# Reshaping a minibinder against a bacteriocin immunity protein

Our target was a bacteriocin immunity protein from Gammaproteobacteria.

Target sequence: MSNKSILERLLIEIKKYEAAPKDRDEFAARFTSAIEALEAIPYSVLQESRDWQYRIEMEGYFNEEGFESENEVVIPKLKNWVRDLIQKYS

Starting binder: SDEERKEIKKRLERYLKFVRRRKEDVKEDIEHTDSKEKKKKLKEILKMIEKLEKKVEKAIKDVEKGKYSKKKKLEILAFRAALFVAIEDVN

Computed backbone of the complex, before any changes:
């Protein structure tokens, strides 16, 4: 599977999560697995993806404690980050 | 109640697991980073993660003792926010 196909599929999954957030930890794991499946990417991209995984997982913890969700801010930024990857590494 | 306390403890333990995984990831990132400036920033982030780990460990103990409060939750949240700002500054 090409880098482009992996990333386009990932973008679809992110949009699905945005529309109906559920199974956050599973989504975060699938996000990281998709990035790890890319070929010929700099380690810095993997670093950034781990920061995204952490942010997604931790956002949910504080939402469960009654603090406002940051998804409306975080998920659009995540989509843009993936679009950048499509442009750079497809 | 005991049930509420157990639920809060479970949430903090899950959070602690994620913090510890992030700690190990940052250690690996430091090993794979050649930039002296970026490595220095990552080492500062590692210290902040270690502090967060200790704060969460203490929060779990405080829950067990019935001492966990909204003030202590807010302290962890504020530290987490500072950590995310520092992480964004590296990238």

Every structure and outcome here was computed, with a prediction model's interface score standing in for any experiment.

## Around the target's M58 and R50

The first mutant carried R80→M, in the binder's third helix, and it was far superior by the score. Arginine had lain against the target's M58 and F62. Methionine settled against M58 and Y61, while binder L77 traded the target's F67 for Y61 and E65, and binder I87 reached target Y54. This largely nonpolar patch probably suited an uncharged side chain better. The mutant became our running best.

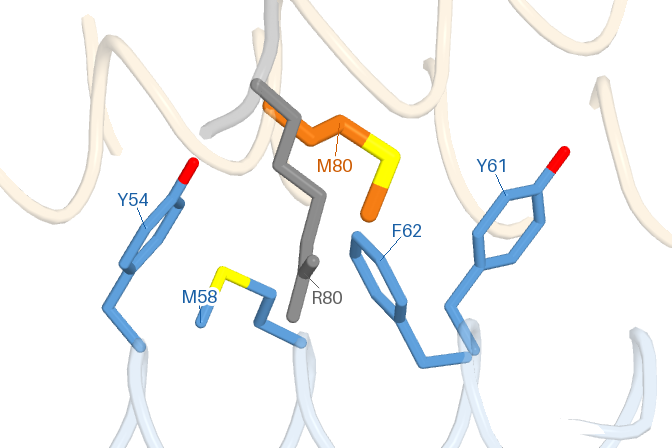
R80→M beside target Y54, M58, Y61 and F62, with the old binder laid onto the new pose, the old side chain gray, the new one orange and target residues blue. Throughout, dashed lines are the polar contacts of just the one model drawn; a bond that most other predictions lack is treated as absent in the text.

Over in the first helix, E28→V proved inferior to the running best. Glutamate had formed a salt bridge with the target's R50 and rested against its Y43, whereas valine only grazed Y43. Losing both charge and reach was the likely cost.

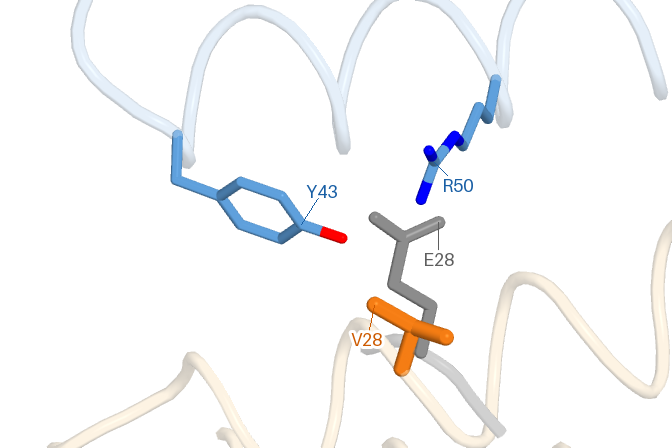
E28→V with the target's Y43 and R50.

With A81→I, in the third helix, we got an inferior score. Alanine had scarcely reached the target's M58 and F62; isoleucine packed against F62, and binder L77 regained target F67. The added contacts did not explain the decline, and alanine stayed.

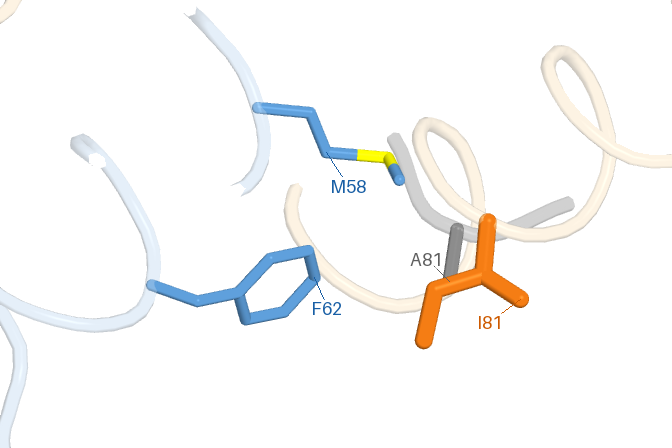
A81→I near the target's M58 and F62.

## The target's D25 and E57, and its aromatic patch

Next came F18→H + D25→N, both in the binder's first helix, a pair that was superior by the score. Histidine kept phenylalanine's contact with target E57 and added the target's own D25. Asparagine stayed against target R50 but gave up the salt bridge, and binder K38 and N91 gained hydrogen bonds to target Q47. A polar ring may have suited those two acidic neighbors, although we could not credit either mutation alone. Both were carried forward.

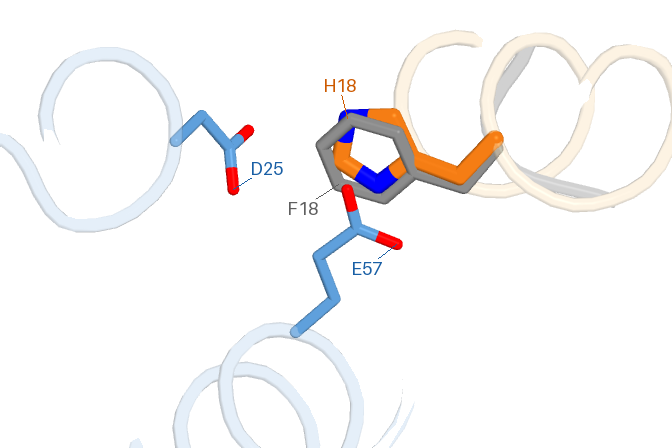
F18→H with the target's D25 and E57.

L74→A, in the third helix, left the score about level. Leucine had only brushed the target's F67, and alanine made no lasting contact, so there had apparently been little to lose. As with any tie, the running best stood.

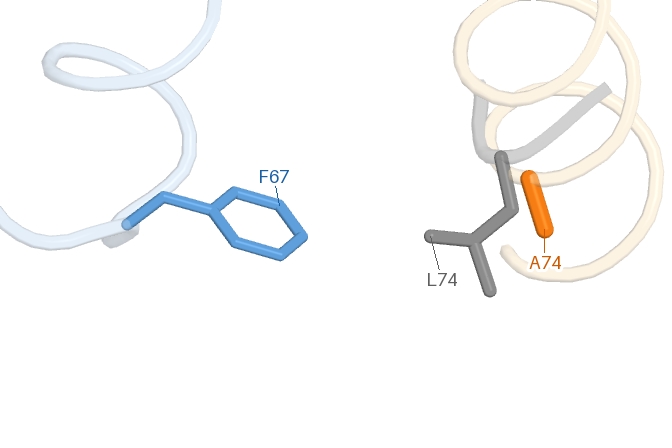
L74→A near the target's F67.

The double mutant H18→R + L77→Y, spanning the first and third helices, was far inferior by the score. Arginine formed a salt bridge with target D25, but came close to the positively charged target R24, and binder R14 lost its own bridge to D25. Meanwhile, leucine had touched the target's Y61, F62, E65 and F67, and tyrosine kept only F62. Crowded charges, poorer packing or both could have been responsible.

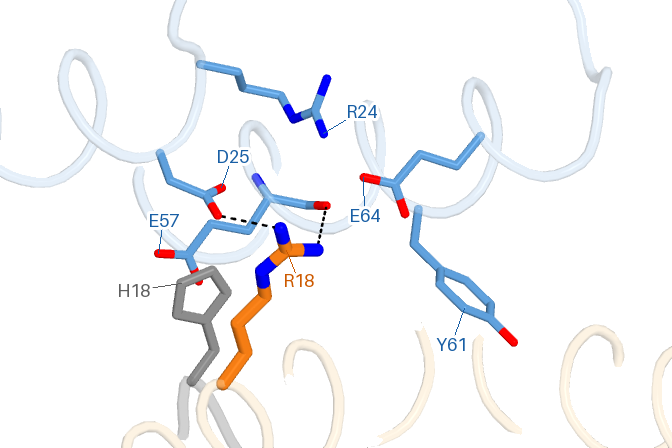
H18→R among the target's R24, D25, E57, Y61 and E64.

For K17→Y + H18→M, in the first helix, the score hardly moved. Binder position 17 had no stable contact with the target before or after. Methionine held on to target E57 and let go of target D25, which suggested that histidine was not the only workable residue there. Neither mutation was kept.

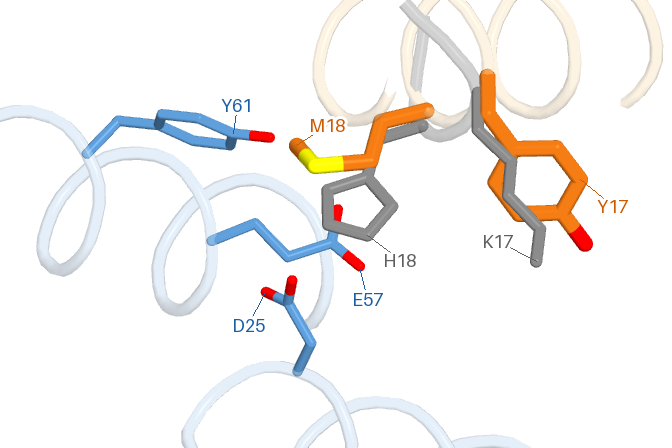
K17→Y + H18→M with the target's D25, E57 and Y61.

Further along that helix, R21→Q + H32→A came out far inferior. Arginine had paired with the target's E57 and leaned on its Q53, while histidine had rested on its Y43. The model could not place this mutant reliably, so we had no new contacts to read. Losing the salt bridge was a plausible cause, but the two mutations were not tested apart.

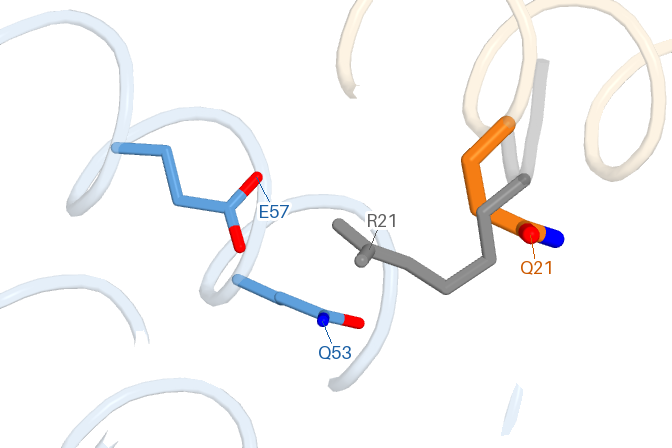
R21→Q with the target's Q53 and E57.

E28→D + L77→F, in the first and third helices, was inferior by the score. Aspartate kept the negative charge but lost the salt bridge to target R50, presumably because it was too short. Phenylalanine met the same target residues as leucine had: Y61, F62, E65 and F67. The missing bridge echoed E28→V, though the bulkier ring may also have mattered.

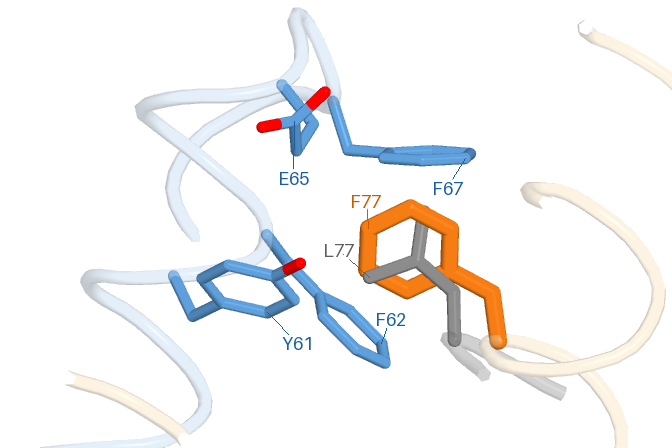
L77→F among the target's Y61, F62, E65 and F67.

## The binder's third helix and tail

Back at binder position 80, M80→V scored on a par with the running best, and methionine stayed. Valine preserved the packing against target M58, Y61 and F62, without the backbone hydrogen bond to target Y54. Elsewhere, binder Y15 gained hydrogen bonds to the target backbone at G60 and Y61, binder H18 gained one to target E57, and binder R22 lost one to the backbone of target R50. Either nonpolar side chain seemed to serve.

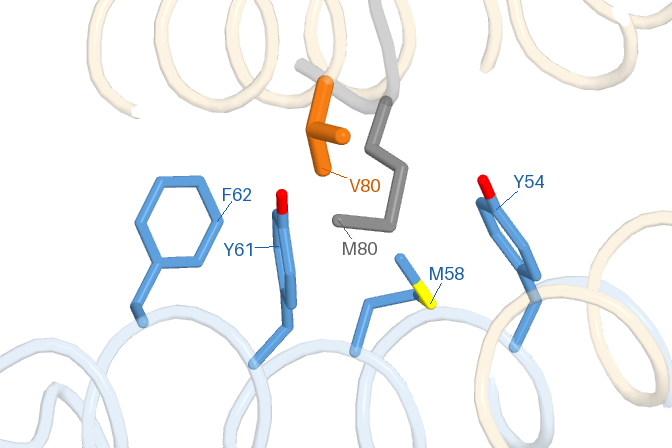
M80→V with the target's Y54, M58, Y61 and F62.

One turn along, F84→Q made no real difference to the score. The ring had covered the target's Y54, R55 and M58, and glutamine touched only R55. The contacts alone did not tell us why that loss was tolerated.

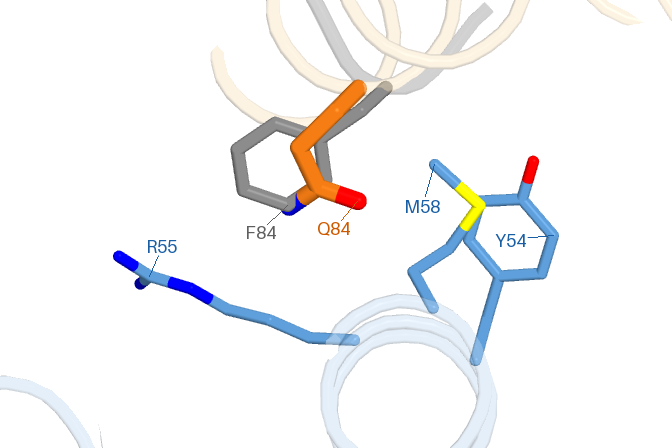
F84→Q beside the target's Y54, R55 and M58.

At the binder's very end, N91→L tied with the running best. Asparagine's hydrogen bonds to target Q47 and D51 gave way to simple packing against D51. Bonds at a chain end often compete with water, and these may have been worth little. The binder retained both F84 and N91.

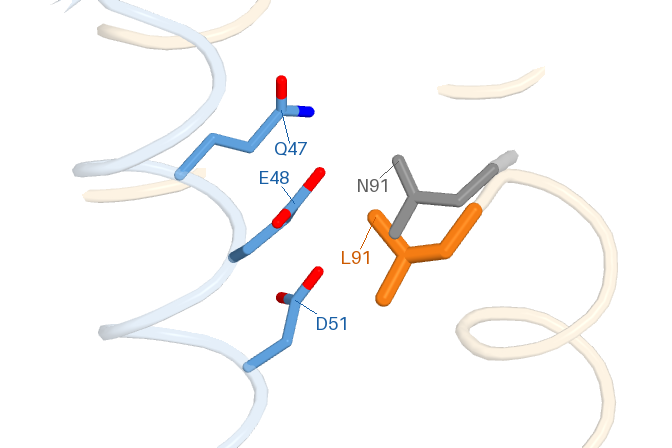
N91→L near the target's Q47, E48 and D51.

## Along the target's Y43, Q47 and R50

D29→P, in the first helix, was far inferior by the score. Aspartate had made a salt bridge to target R50 and hydrogen bonds to target Y43, including one through the backbone. Proline kept only the packing against target Y43 and Q47, and binder H32 and K38 lost their respective holds on those residues. Proline carries no charge and tends to disrupt helices, and either property could have hurt.

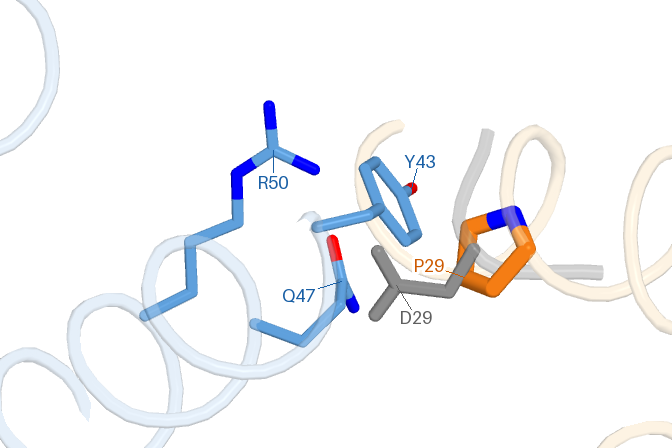
D29→P with the target's Y43, Q47 and R50.

A turn further on, H32→I gave an inferior score. Isoleucine still lay against target Y43, but binder D29 lost its backbone hydrogen bond to that tyrosine, and binder N91 lost its bond to target Q47. Perhaps a flat ring fitted the tyrosine better than a branched chain did.

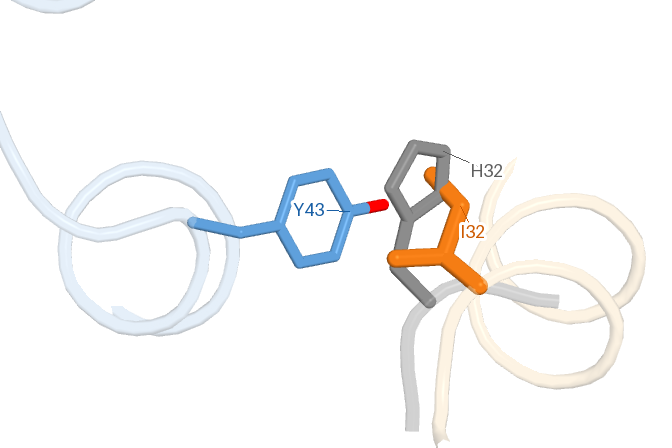
H32→I beside the target's Y43.

Then came N25→E, in the middle of the first helix, which was superior by the score and became the running best. Both side chains packed against target R50. An acid near that arginine was plausibly favorable, although no salt bridge appeared. Farther away, binder Y15 settled against target G60 and hydrogen-bonded to the backbone of G60 and Y61, while binder R11 lost its bridge to target E65, and binder R22 and D29 lost backbone hydrogen bonds. The same Y15 bonds had brought no gain with M80→V, so the contacts offered no clean explanation.

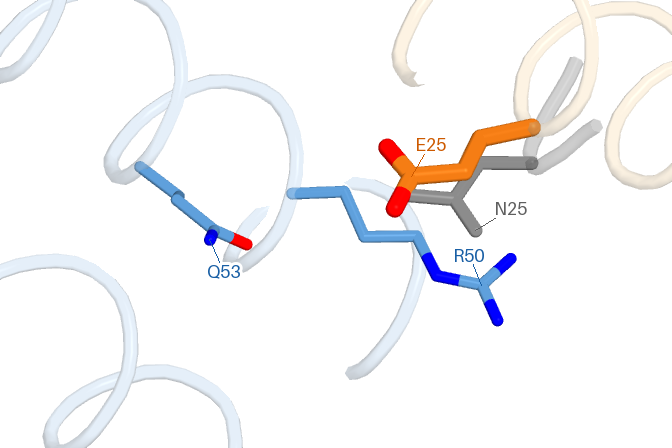
N25→E with the target's R50 and Q53.

In the same helix, D29→E was far inferior to this new running best. Glutamate touched only target Q47, giving up the hydrogen bond and packing with Y43 and the salt bridge to R50, although binder R11 recovered its bridge to target E65. Taken with the proline mutant, this suggested that the site needed an acid of just aspartate's length.

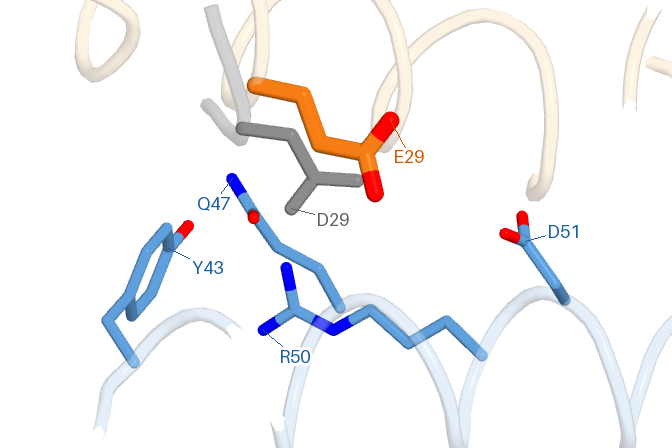
D29→E among the target's Y43, Q47, R50 and D51.

By the score, E25→N + V85→A, in the first and third helices, was far inferior. Asparagine still lay on target R50, and binder position 85 made no persistent target contact in either form. Binder Y15 lost its packing on target M58 and its bond to the G60 backbone, and binder R11 switched from target E64 to E65. Undoing the earlier gain probably explained part of the drop, and alanine may also have loosened the binder's own packing.

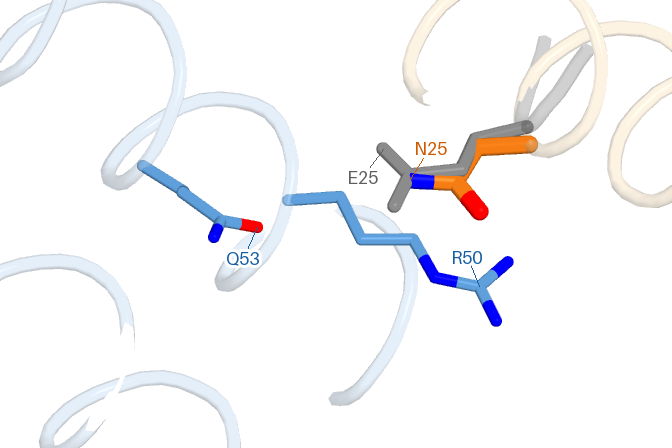
E25→N with the target's R50 and Q53.

The first-helix mutation R22→M produced a far inferior score. Arginine had lain across the target's R50 and Y54 and formed a salt bridge with its D51. With methionine, the predicted placement was too uncertain to interpret. The same substitution had helped at binder position 80, but here the arginine had an acidic partner, which probably made the difference.

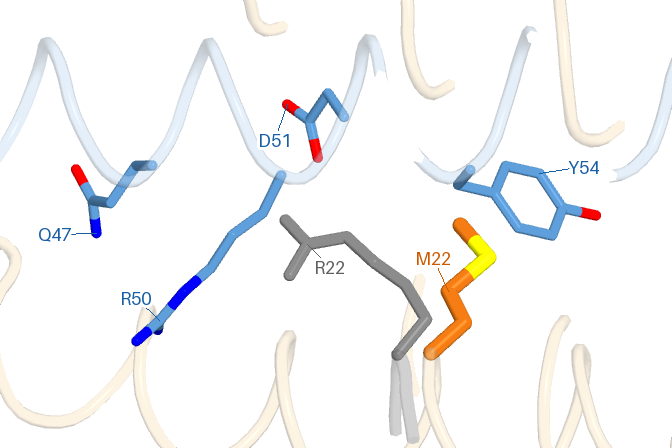
R22→M with the target's Q47, R50, D51 and Y54.

In the second helix, K38→R was inferior by the score. Lysine had hydrogen-bonded to target Q47, which arginine only skimmed. Binder Y15 also shifted from target M58 and G60 toward Y54, and binder R11 exchanged target E64 for E65. Keeping the charge was apparently not enough when the tip of the side chain changed shape.

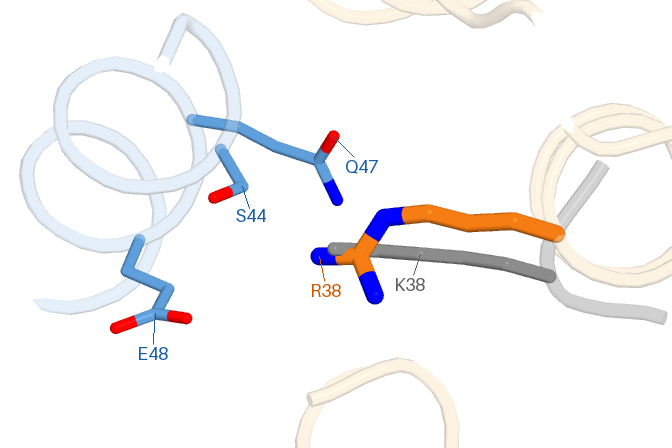
K38→R near the target's S44, Q47 and E48.

## The interface as a whole

The best design overall carried F18→H + D25→E + R80→M, with binder position 25 having passed through asparagine. It was far superior to the start by the score, and its interface was predicted with confidence.

Final binder: SDEERKEIKKRLERYLKHVRRRKEEVKEDIEHTDSKEKKKKLKEILKMIEKLEKKVEKAIKDVEKGKYSKKKKLEILAFMAALFVAIEDVN

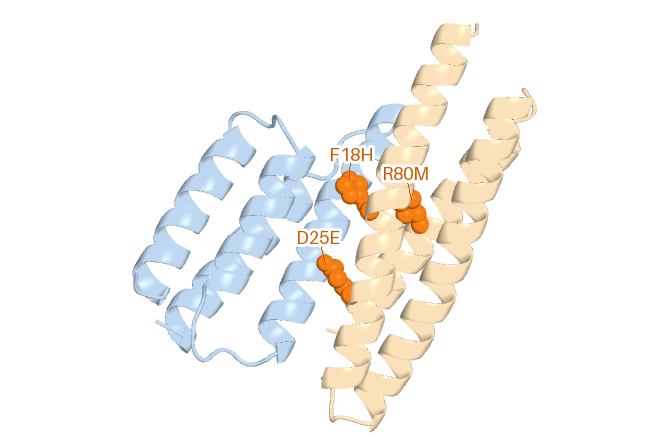
The whole final complex, with the target pale blue, the binder pale orange and the side chains that differ from the start as orange spheres.

So what did this target want? Along the binder's first helix, the predictions favored well-placed charges: above all R22 facing target D51 and D29 facing target Y43 and R50, supported by glutamates at binder positions 25 and 28. They preferred H32 against target Y43 and K38 against target Q47. Binder R21 opposite target E57, and histidine or methionine at binder position 18, also looked suitable, though only on the evidence of double mutants.

On the third helix, the predictions favored methionine or valine at position 80, against the target's M58, Y61 and F62, along with a small residue at binder position 81 and probably leucine at 77. Binder positions 74, 84 and 91 tolerated the changes tried. The things to avoid, by these predictions, were arginine on the nonpolar patch, removing the charge at binder positions 22, 28 or 29, and assuming that a side chain of the same charge would make the same contact.